The target is a CBS domain-containing protein from the Bacteroidota/Chlorobiota group.

Target sequence: MVKSFQGVRVVESKKSTAPILVKDHMSTNLVTFKPSDSIDHVLDMLTKRKISGAPVVDNLGHLVGIISEVDCLKEIIKGKYSNTPKFPGLVEEHMTKDVITMSPDMTLFDAAQKFLELKIRRFPVLQDGFLVGQISLSDVIRAFPKLQATTW

Starting minibinder sequence: SKYKKYRDYGWYGKYENDDDFSYEEVKEYIRIAKNELRHLQRKAKKSKGGKKKLLESRAKLVKGLLKELRKMKKKALRRYLYYYRNPRYYYSQ

All structures and binding outcomes here are computed predictions, untested by experiment.

Where does the binder variant p.Tyr9Lys/p.Tyr12Trp stand relative to the baseline, which is the starting design?

It is level in predicted binding, so the baseline stays. In the binder's loop, Tyr9 has no steady partner, whereas Lys9 forms a salt bridge with target Asp71 and a hydrogen bond to Thr96. Trp12, like the tyrosine before it, only grazes the target. The added polar contacts bring no evident benefit.

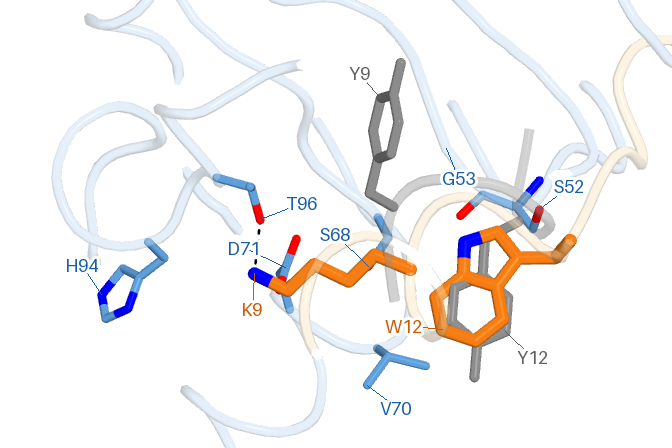
Binder p.Tyr9Lys/p.Tyr12Trp near target Ser52, Gly53, Asp71 and Thr96, with old side chains gray, new ones orange and target residues blue. These views use one predicted model apiece and draw its polar contacts as dashes; the description keeps to bonds found in a majority of the models.

How does p.Glu16Ile/p.Leu61Val/p.Lys75Leu affect recognition of the target?

Predicted recognition is essentially the same. On binder helix 3, the smaller Val61 keeps target Phe109, Ala112 and Gln113 but no longer reaches Leu116 or Trp152. Leu75 removes a positive charge near target Arg121, and the loop's Ile16 finds no lasting contact. None is carried forward.

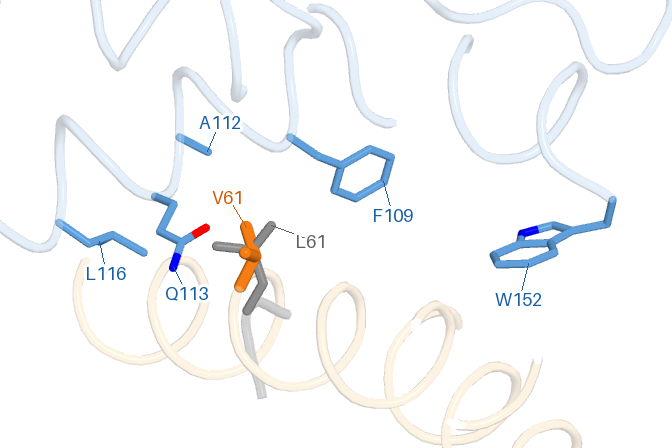
Binder p.Leu61Val beside target Phe109, Ala112, Gln113, Leu116 and Trp152.

What impact does p.Leu61Phe/p.Val62Thr have on binding strength?

Computed strength is about unchanged, and the baseline holds. Binder Phe61 covers much the same patch as leucine, exchanging target Trp152 for Phe144. Its neighbour Thr62 gives up valine's packing against both of those rings and merely brushes Phe144. The patch seems to accept hydrophobic side chains of different sizes at position 61.

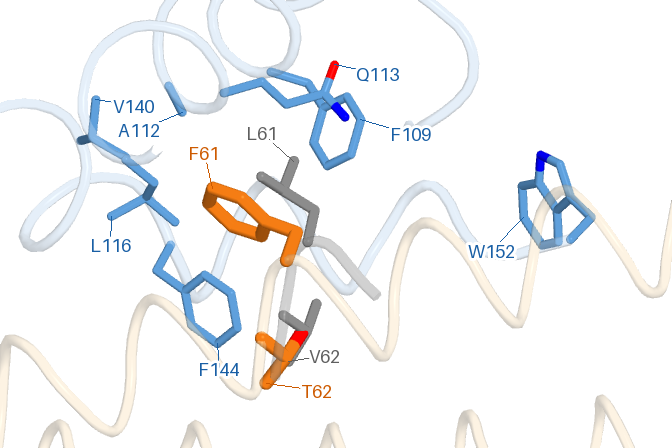
Binder p.Leu61Phe/p.Val62Thr with target Phe109, Leu116, Phe144 and Trp152.

After p.Leu61Glu/p.Glu68Gln, does binding go down?

Yes, predicted binding falls sharply, and the pair is dropped. In the baseline, binder Leu61 lies in the largely hydrophobic patch around target Phe109, and Glu68 rests against target Leu137. The variant cannot be placed reliably, so its contacts are unknown. Burying a charge at position 61 is a plausible cost, though this trial does not separate the replacements.

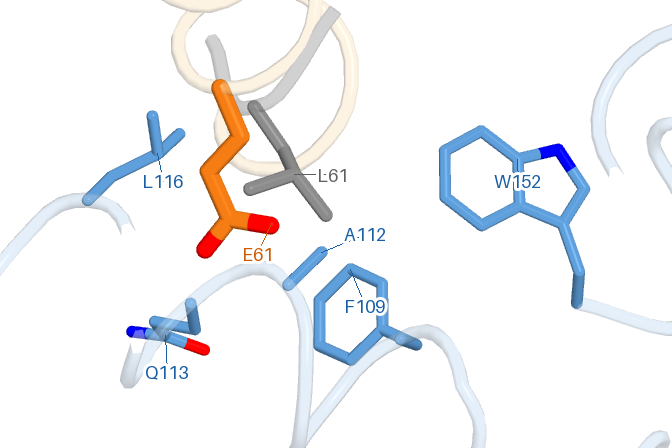
Binder p.Leu61Glu laid onto the earlier pose, near target Phe109, Leu116 and Trp152.

What is the net effect of altering the baseline by p.Tyr6Ile/p.Ala33Glu/p.Leu61Tyr?

A large loss of binding is predicted, so the baseline stays. Beforehand, Tyr6 on binder helix 1 meets target Ile100 and Ile120, Ala33 on helix 2 meets target Phe144, and Leu61 occupies its hydrophobic patch. Afterwards, no trustworthy arrangement emerges. A charge beside Phe144 may be unwelcome, as may a hydroxyl at position 61, where phenylalanine is tolerated, but the blame cannot be assigned.

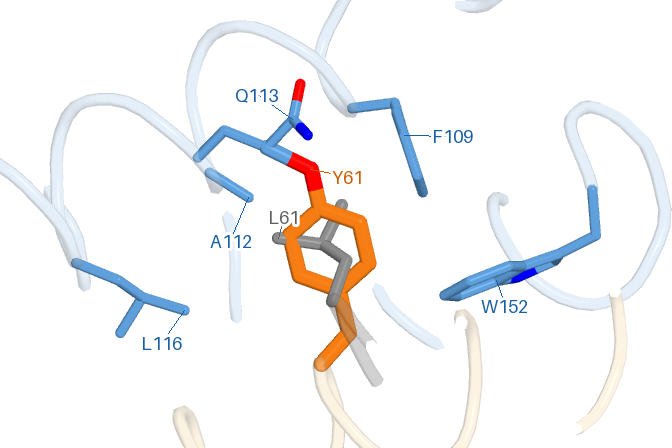
Binder p.Leu61Tyr with target Phe109, Ala112, Gln113 and Leu116.

Before p.Asp8Phe/p.Ile32Met goes on an order sheet, is it expected to hurt binding?

No, it is predicted to be essentially neutral, and it is not adopted. On binder helix 2, Met32 lies against target Phe144 and Pro145 just as isoleucine does, one nonpolar chain standing in for another. On helix 1, Phe8 replaces an unengaged aspartate but only skims target Lys74.

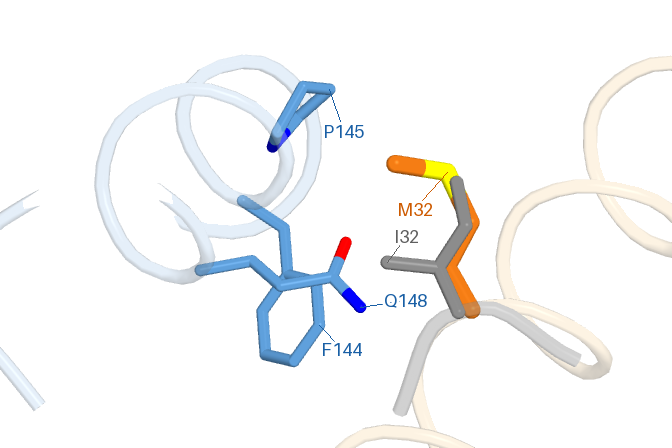
Binder p.Ile32Met beside target Phe144, Pro145 and Gln148.

Where does p.Tyr12Ala/p.Ser57Arg/p.Val62Leu stand against the baseline?

It is level in modelled binding and is set aside. Binder positions 12 and 57 are marginal to the interface both before and after. Leu62 makes only glancing contact with target Phe144 and Leu147, while binder Tyr29 and Leu69 pick up Phe144, perhaps making up for valine's lost packing.

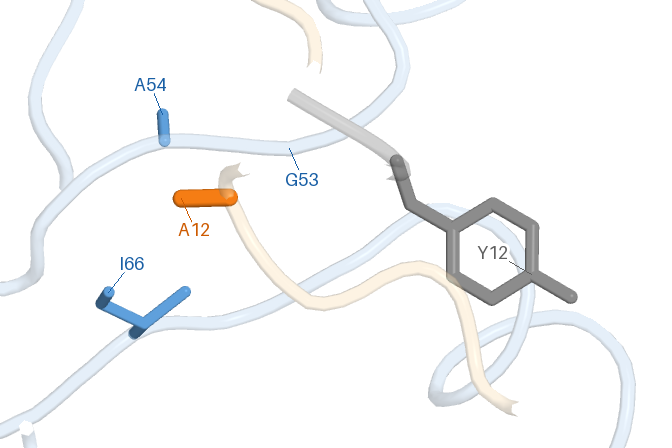
Binder p.Tyr12Ala near target Gly53, Ala54 and Ile66, with the old binder laid onto the new pose.

What does p.Lys5Leu/p.Asp19Phe do to recognition of the target?

Predicted recognition suffers, so the baseline remains. The binder's loop residue Asp19 forms a salt bridge with target Arg122 and hydrogen bonds to Ser138, and Phe19 keeps none of this. Position 5 stays peripheral, while the binder shifts and its Tyr6 leaves target Ile100. A bulky, wholly nonpolar ring may suit this polar site poorly, although Phe19 is not tested alone.

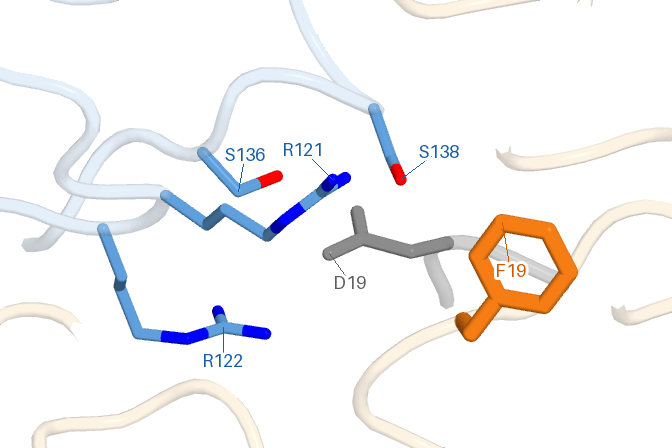
Binder p.Asp19Phe with target Arg121, Arg122, Ser136 and Ser138.

What is the impact of p.Phe21Leu/p.Glu36Trp on binding strength?

Predicted strength increases, and this variant becomes the baseline. On binder helix 2, Glu36 meets only target Phe144, whereas Trp36 spreads across Phe109, Phe144, Leu147 and Gln148 and hydrogen bonds to Thr151. In the binder's loop, Leu21 retains target Ile141 and Arg142 but lets go of Ser138. Target Trp152 now rests against binder His39 instead of Arg58. A broad aromatic ring on this hydrophobic surface is the likeliest explanation, though the two replacements arrive together.

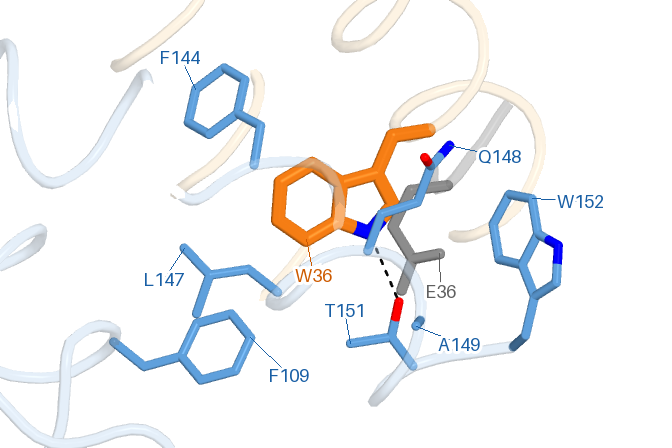
Binder p.Glu36Trp among target Phe109, Phe144, Leu147, Gln148 and Thr151.

Does binding go down after p.Tyr3Arg/p.Tyr9Glu/p.Tyr15Arg?

No, it stays level in the prediction, leaving the baseline in place. Binder Arg3 loses tyrosine's packing with target Ile100 and Leu118. In the loop, Glu9 forms a salt bridge with target Lys74 but sits near the like-charged Asp71, while Arg15 pairs with target Glu69. Binder Tyr6 also loses hydrogen bonds to the target backbone, so gains and losses may cancel.

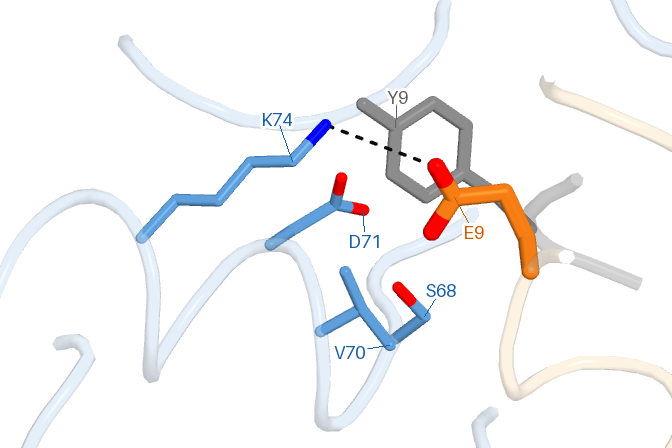
Binder p.Tyr9Glu near target Val70, Asp71 and Lys74.

What net change in binding follows from p.Trp11Leu/p.Lys14Tyr/p.Arg58Val?

Essentially none is predicted, and nothing is kept. Binder Trp11 lies against target Gly53, Ala54, Pro55 and Ile66, a strand surface that Leu11 vacates. Tyr14 scarcely reaches target Ser52, and Val58 loosens the contact that arginine makes with target Phe109. The contacts do not explain why losing this packing costs so little.

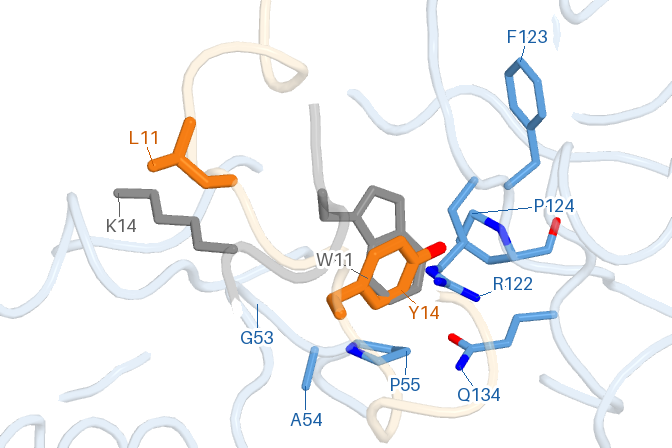
Binder p.Trp11Leu/p.Lys14Tyr near target Gly53, Ala54, Pro55 and Arg122, with the old binder laid onto the new pose.

Would ordering the binder with p.Asp20Phe/p.Arg58His/p.Leu61Arg hurt binding?

Yes, predicted binding suffers badly, and the variant is rejected. Binder Arg61 gains a salt bridge with target Asp110 but loses leucine's contacts with Ala112 and Gln113, while His58 stays against target Phe109. Phe20, unlike the peripheral aspartate, settles around target Leu116, Ile120 and Leu137. The binder moves, however, and its Tyr3 comes off target Ile100 and Leu118. Either the charge at 61 or the new ring at 20 could be disturbing the wider fit.

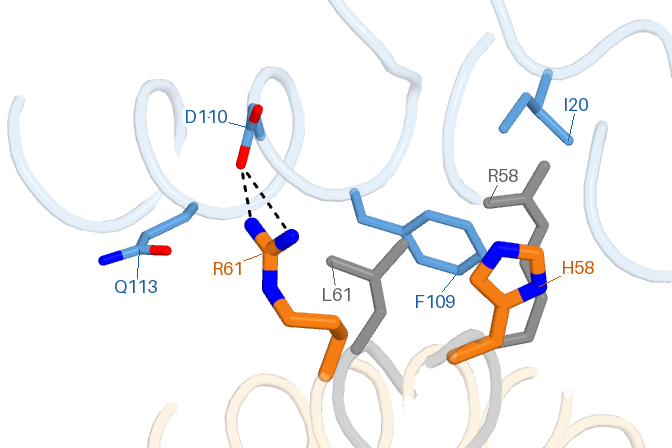
Binder p.Arg58His/p.Leu61Arg near target Phe109, Asp110 and Gln113, with the old binder laid onto the new pose.

How does p.Tyr6Asp/p.Asp19His compare with the baseline?

It comes out level in predicted binding and is not retained. Binder Asp6 loses tyrosine's packing and hydrogen bonds around target Ile100. His19 gives up the salt bridge with target Arg122, keeping only a bond from its backbone to target Arg142. The contacts leave this tolerance unexplained, but it shows that neither Tyr6 nor Asp19 is indispensable in this model.

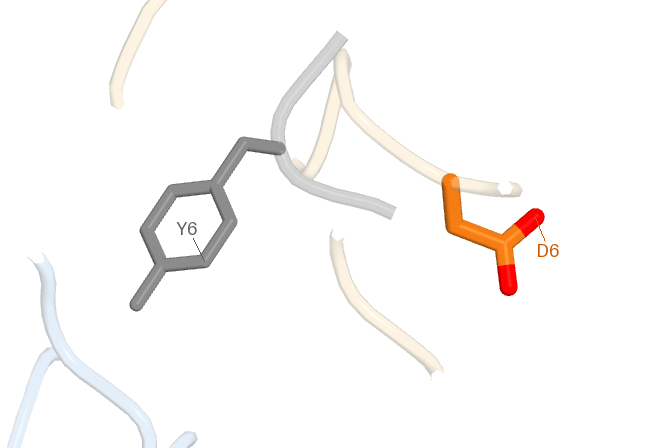
Binder p.Tyr6Asp, with the old binder laid onto the new pose and no target residue close enough to draw.

How is recognition of the target affected by p.Tyr9Lys/p.Asn17Tyr/p.Ala33Lys?

Modelled recognition suffers greatly, so the baseline stands. Binder Lys9 trades target Val70 and Lys74 for a salt bridge with Asp71, and Tyr17 newly reaches target Lys50 and Ile51. Lys33 presses against target Phe144, which alanine only brushes. The binder shifts, separating its Tyr6 from target Ile120 and its Leu21 from target Ile141. Since Lys9 is tolerated in the first trial and Glu33 also accompanies a large loss, a long, charged residue at 33 is the leading suspect.

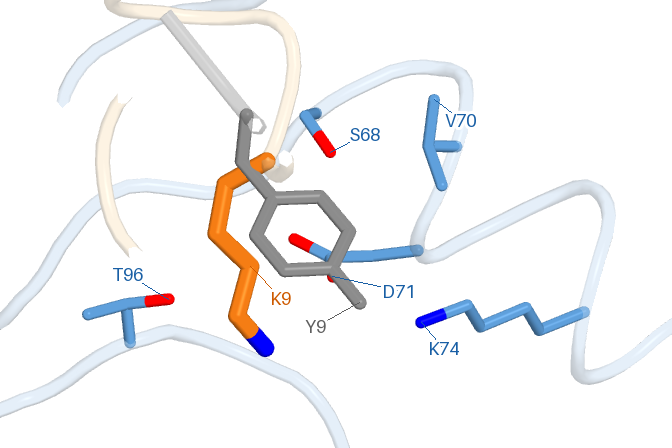
Binder p.Tyr9Lys with target Ser68, Val70, Asp71 and Lys74.

What impact does p.Trp36Phe/p.Gly64Ala have on the strength of binding?

Expected strength is about the same, and the baseline keeps its tryptophan. Although the binder repositions, Phe36 covers the same target residues and adds Trp152, without the hydrogen bond to Thr151. Binder Ala64, like glycine, hardly meets target Leu116. This suggests that aromatic packing matters more at position 36 than the hydrogen bond does.

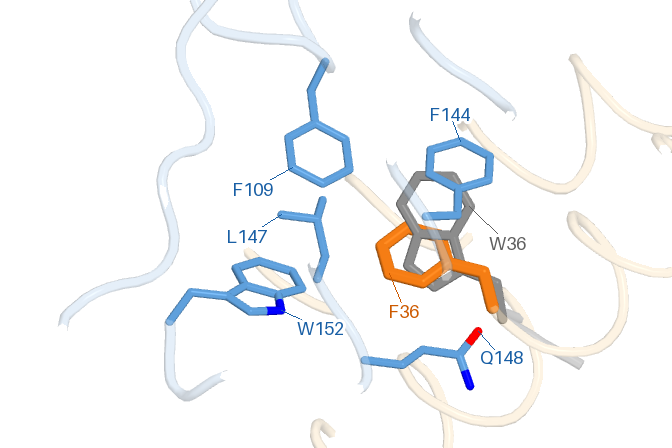
Binder p.Trp36Phe near target Phe109, Phe144, Leu147 and Trp152, with the old binder laid onto the new pose.

With p.Tyr9Ser/p.Trp11Tyr/p.Arg58Ile, does binding go down?

No, predicted binding goes up instead, making this the baseline. Binder Tyr11 keeps tryptophan's partners and extends to target Arg122, Phe123 and Pro124. It also hydrogen bonds to target Gln134 and, through its own backbone, to Arg122. Ser9 leaves the interface, Ile58 moves from target Phe109 to Thr151, and binder Lys5 gains a salt bridge with target Asp98. The loop appears better seated on the target's strands, though no single replacement can claim the gain.

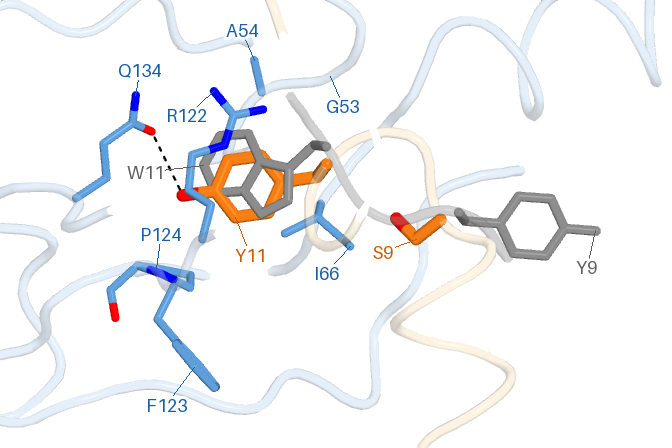
Binder p.Tyr9Ser/p.Trp11Tyr with target Ile66, Arg122, Phe123, Pro124 and Gln134.

The best design overall combines p.Phe21Leu/p.Glu36Trp with p.Tyr9Ser/p.Trp11Tyr/p.Arg58Ile. It is predicted to bind far better than the starting design, through a confidently modelled interface.

Final sequence: SKYKKYRDSGYYGKYENDDDLSYEEVKEYIRIAKNWLRHLQRKAKKSKGGKKKLLESIAKLVKGLLKELRKMKKKALRRYLYYYRNPRYYYSQ

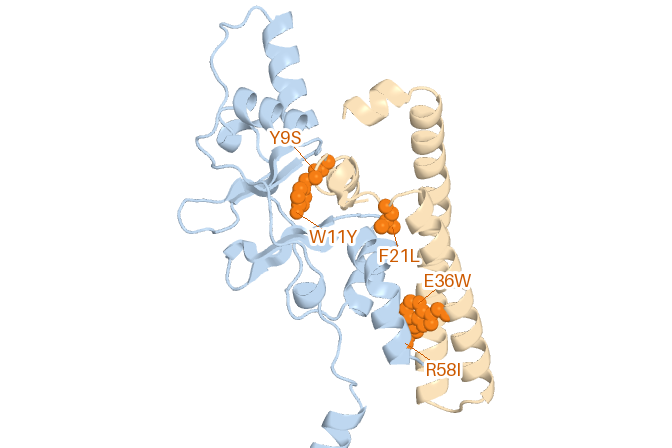
The whole final complex, with the target pale blue, the binder pale orange and side chains that differ from the start as orange spheres.

What does this target want from a binder?

The predictions favor a hydrophobic face against the target's helices, around Phe109, Leu137, Ile141 and Phe144. The binder supplies it with an aromatic ring at 36, either tryptophan or phenylalanine, and a nonpolar residue at 61, where leucine, valine and phenylalanine all serve. Binder Leu21, Tyr29, Ile32, Leu65, Leu69 and Met72 complete that face. Along the target's strands, the favored design combines ring packing with hydrogen bonds through binder Tyr11 and Tyr12, although earlier baselines tolerate smaller residues there.

The predictions argue against charged residues or tyrosine at binder position 61, against long, charged residues in place of Ala33, and more tentatively against phenylalanine at 19, with each warning drawn from combined replacements. Extra salt bridges are no dependable route to better predicted binding. Both improvements instead come with an aromatic side chain that covers more of the target.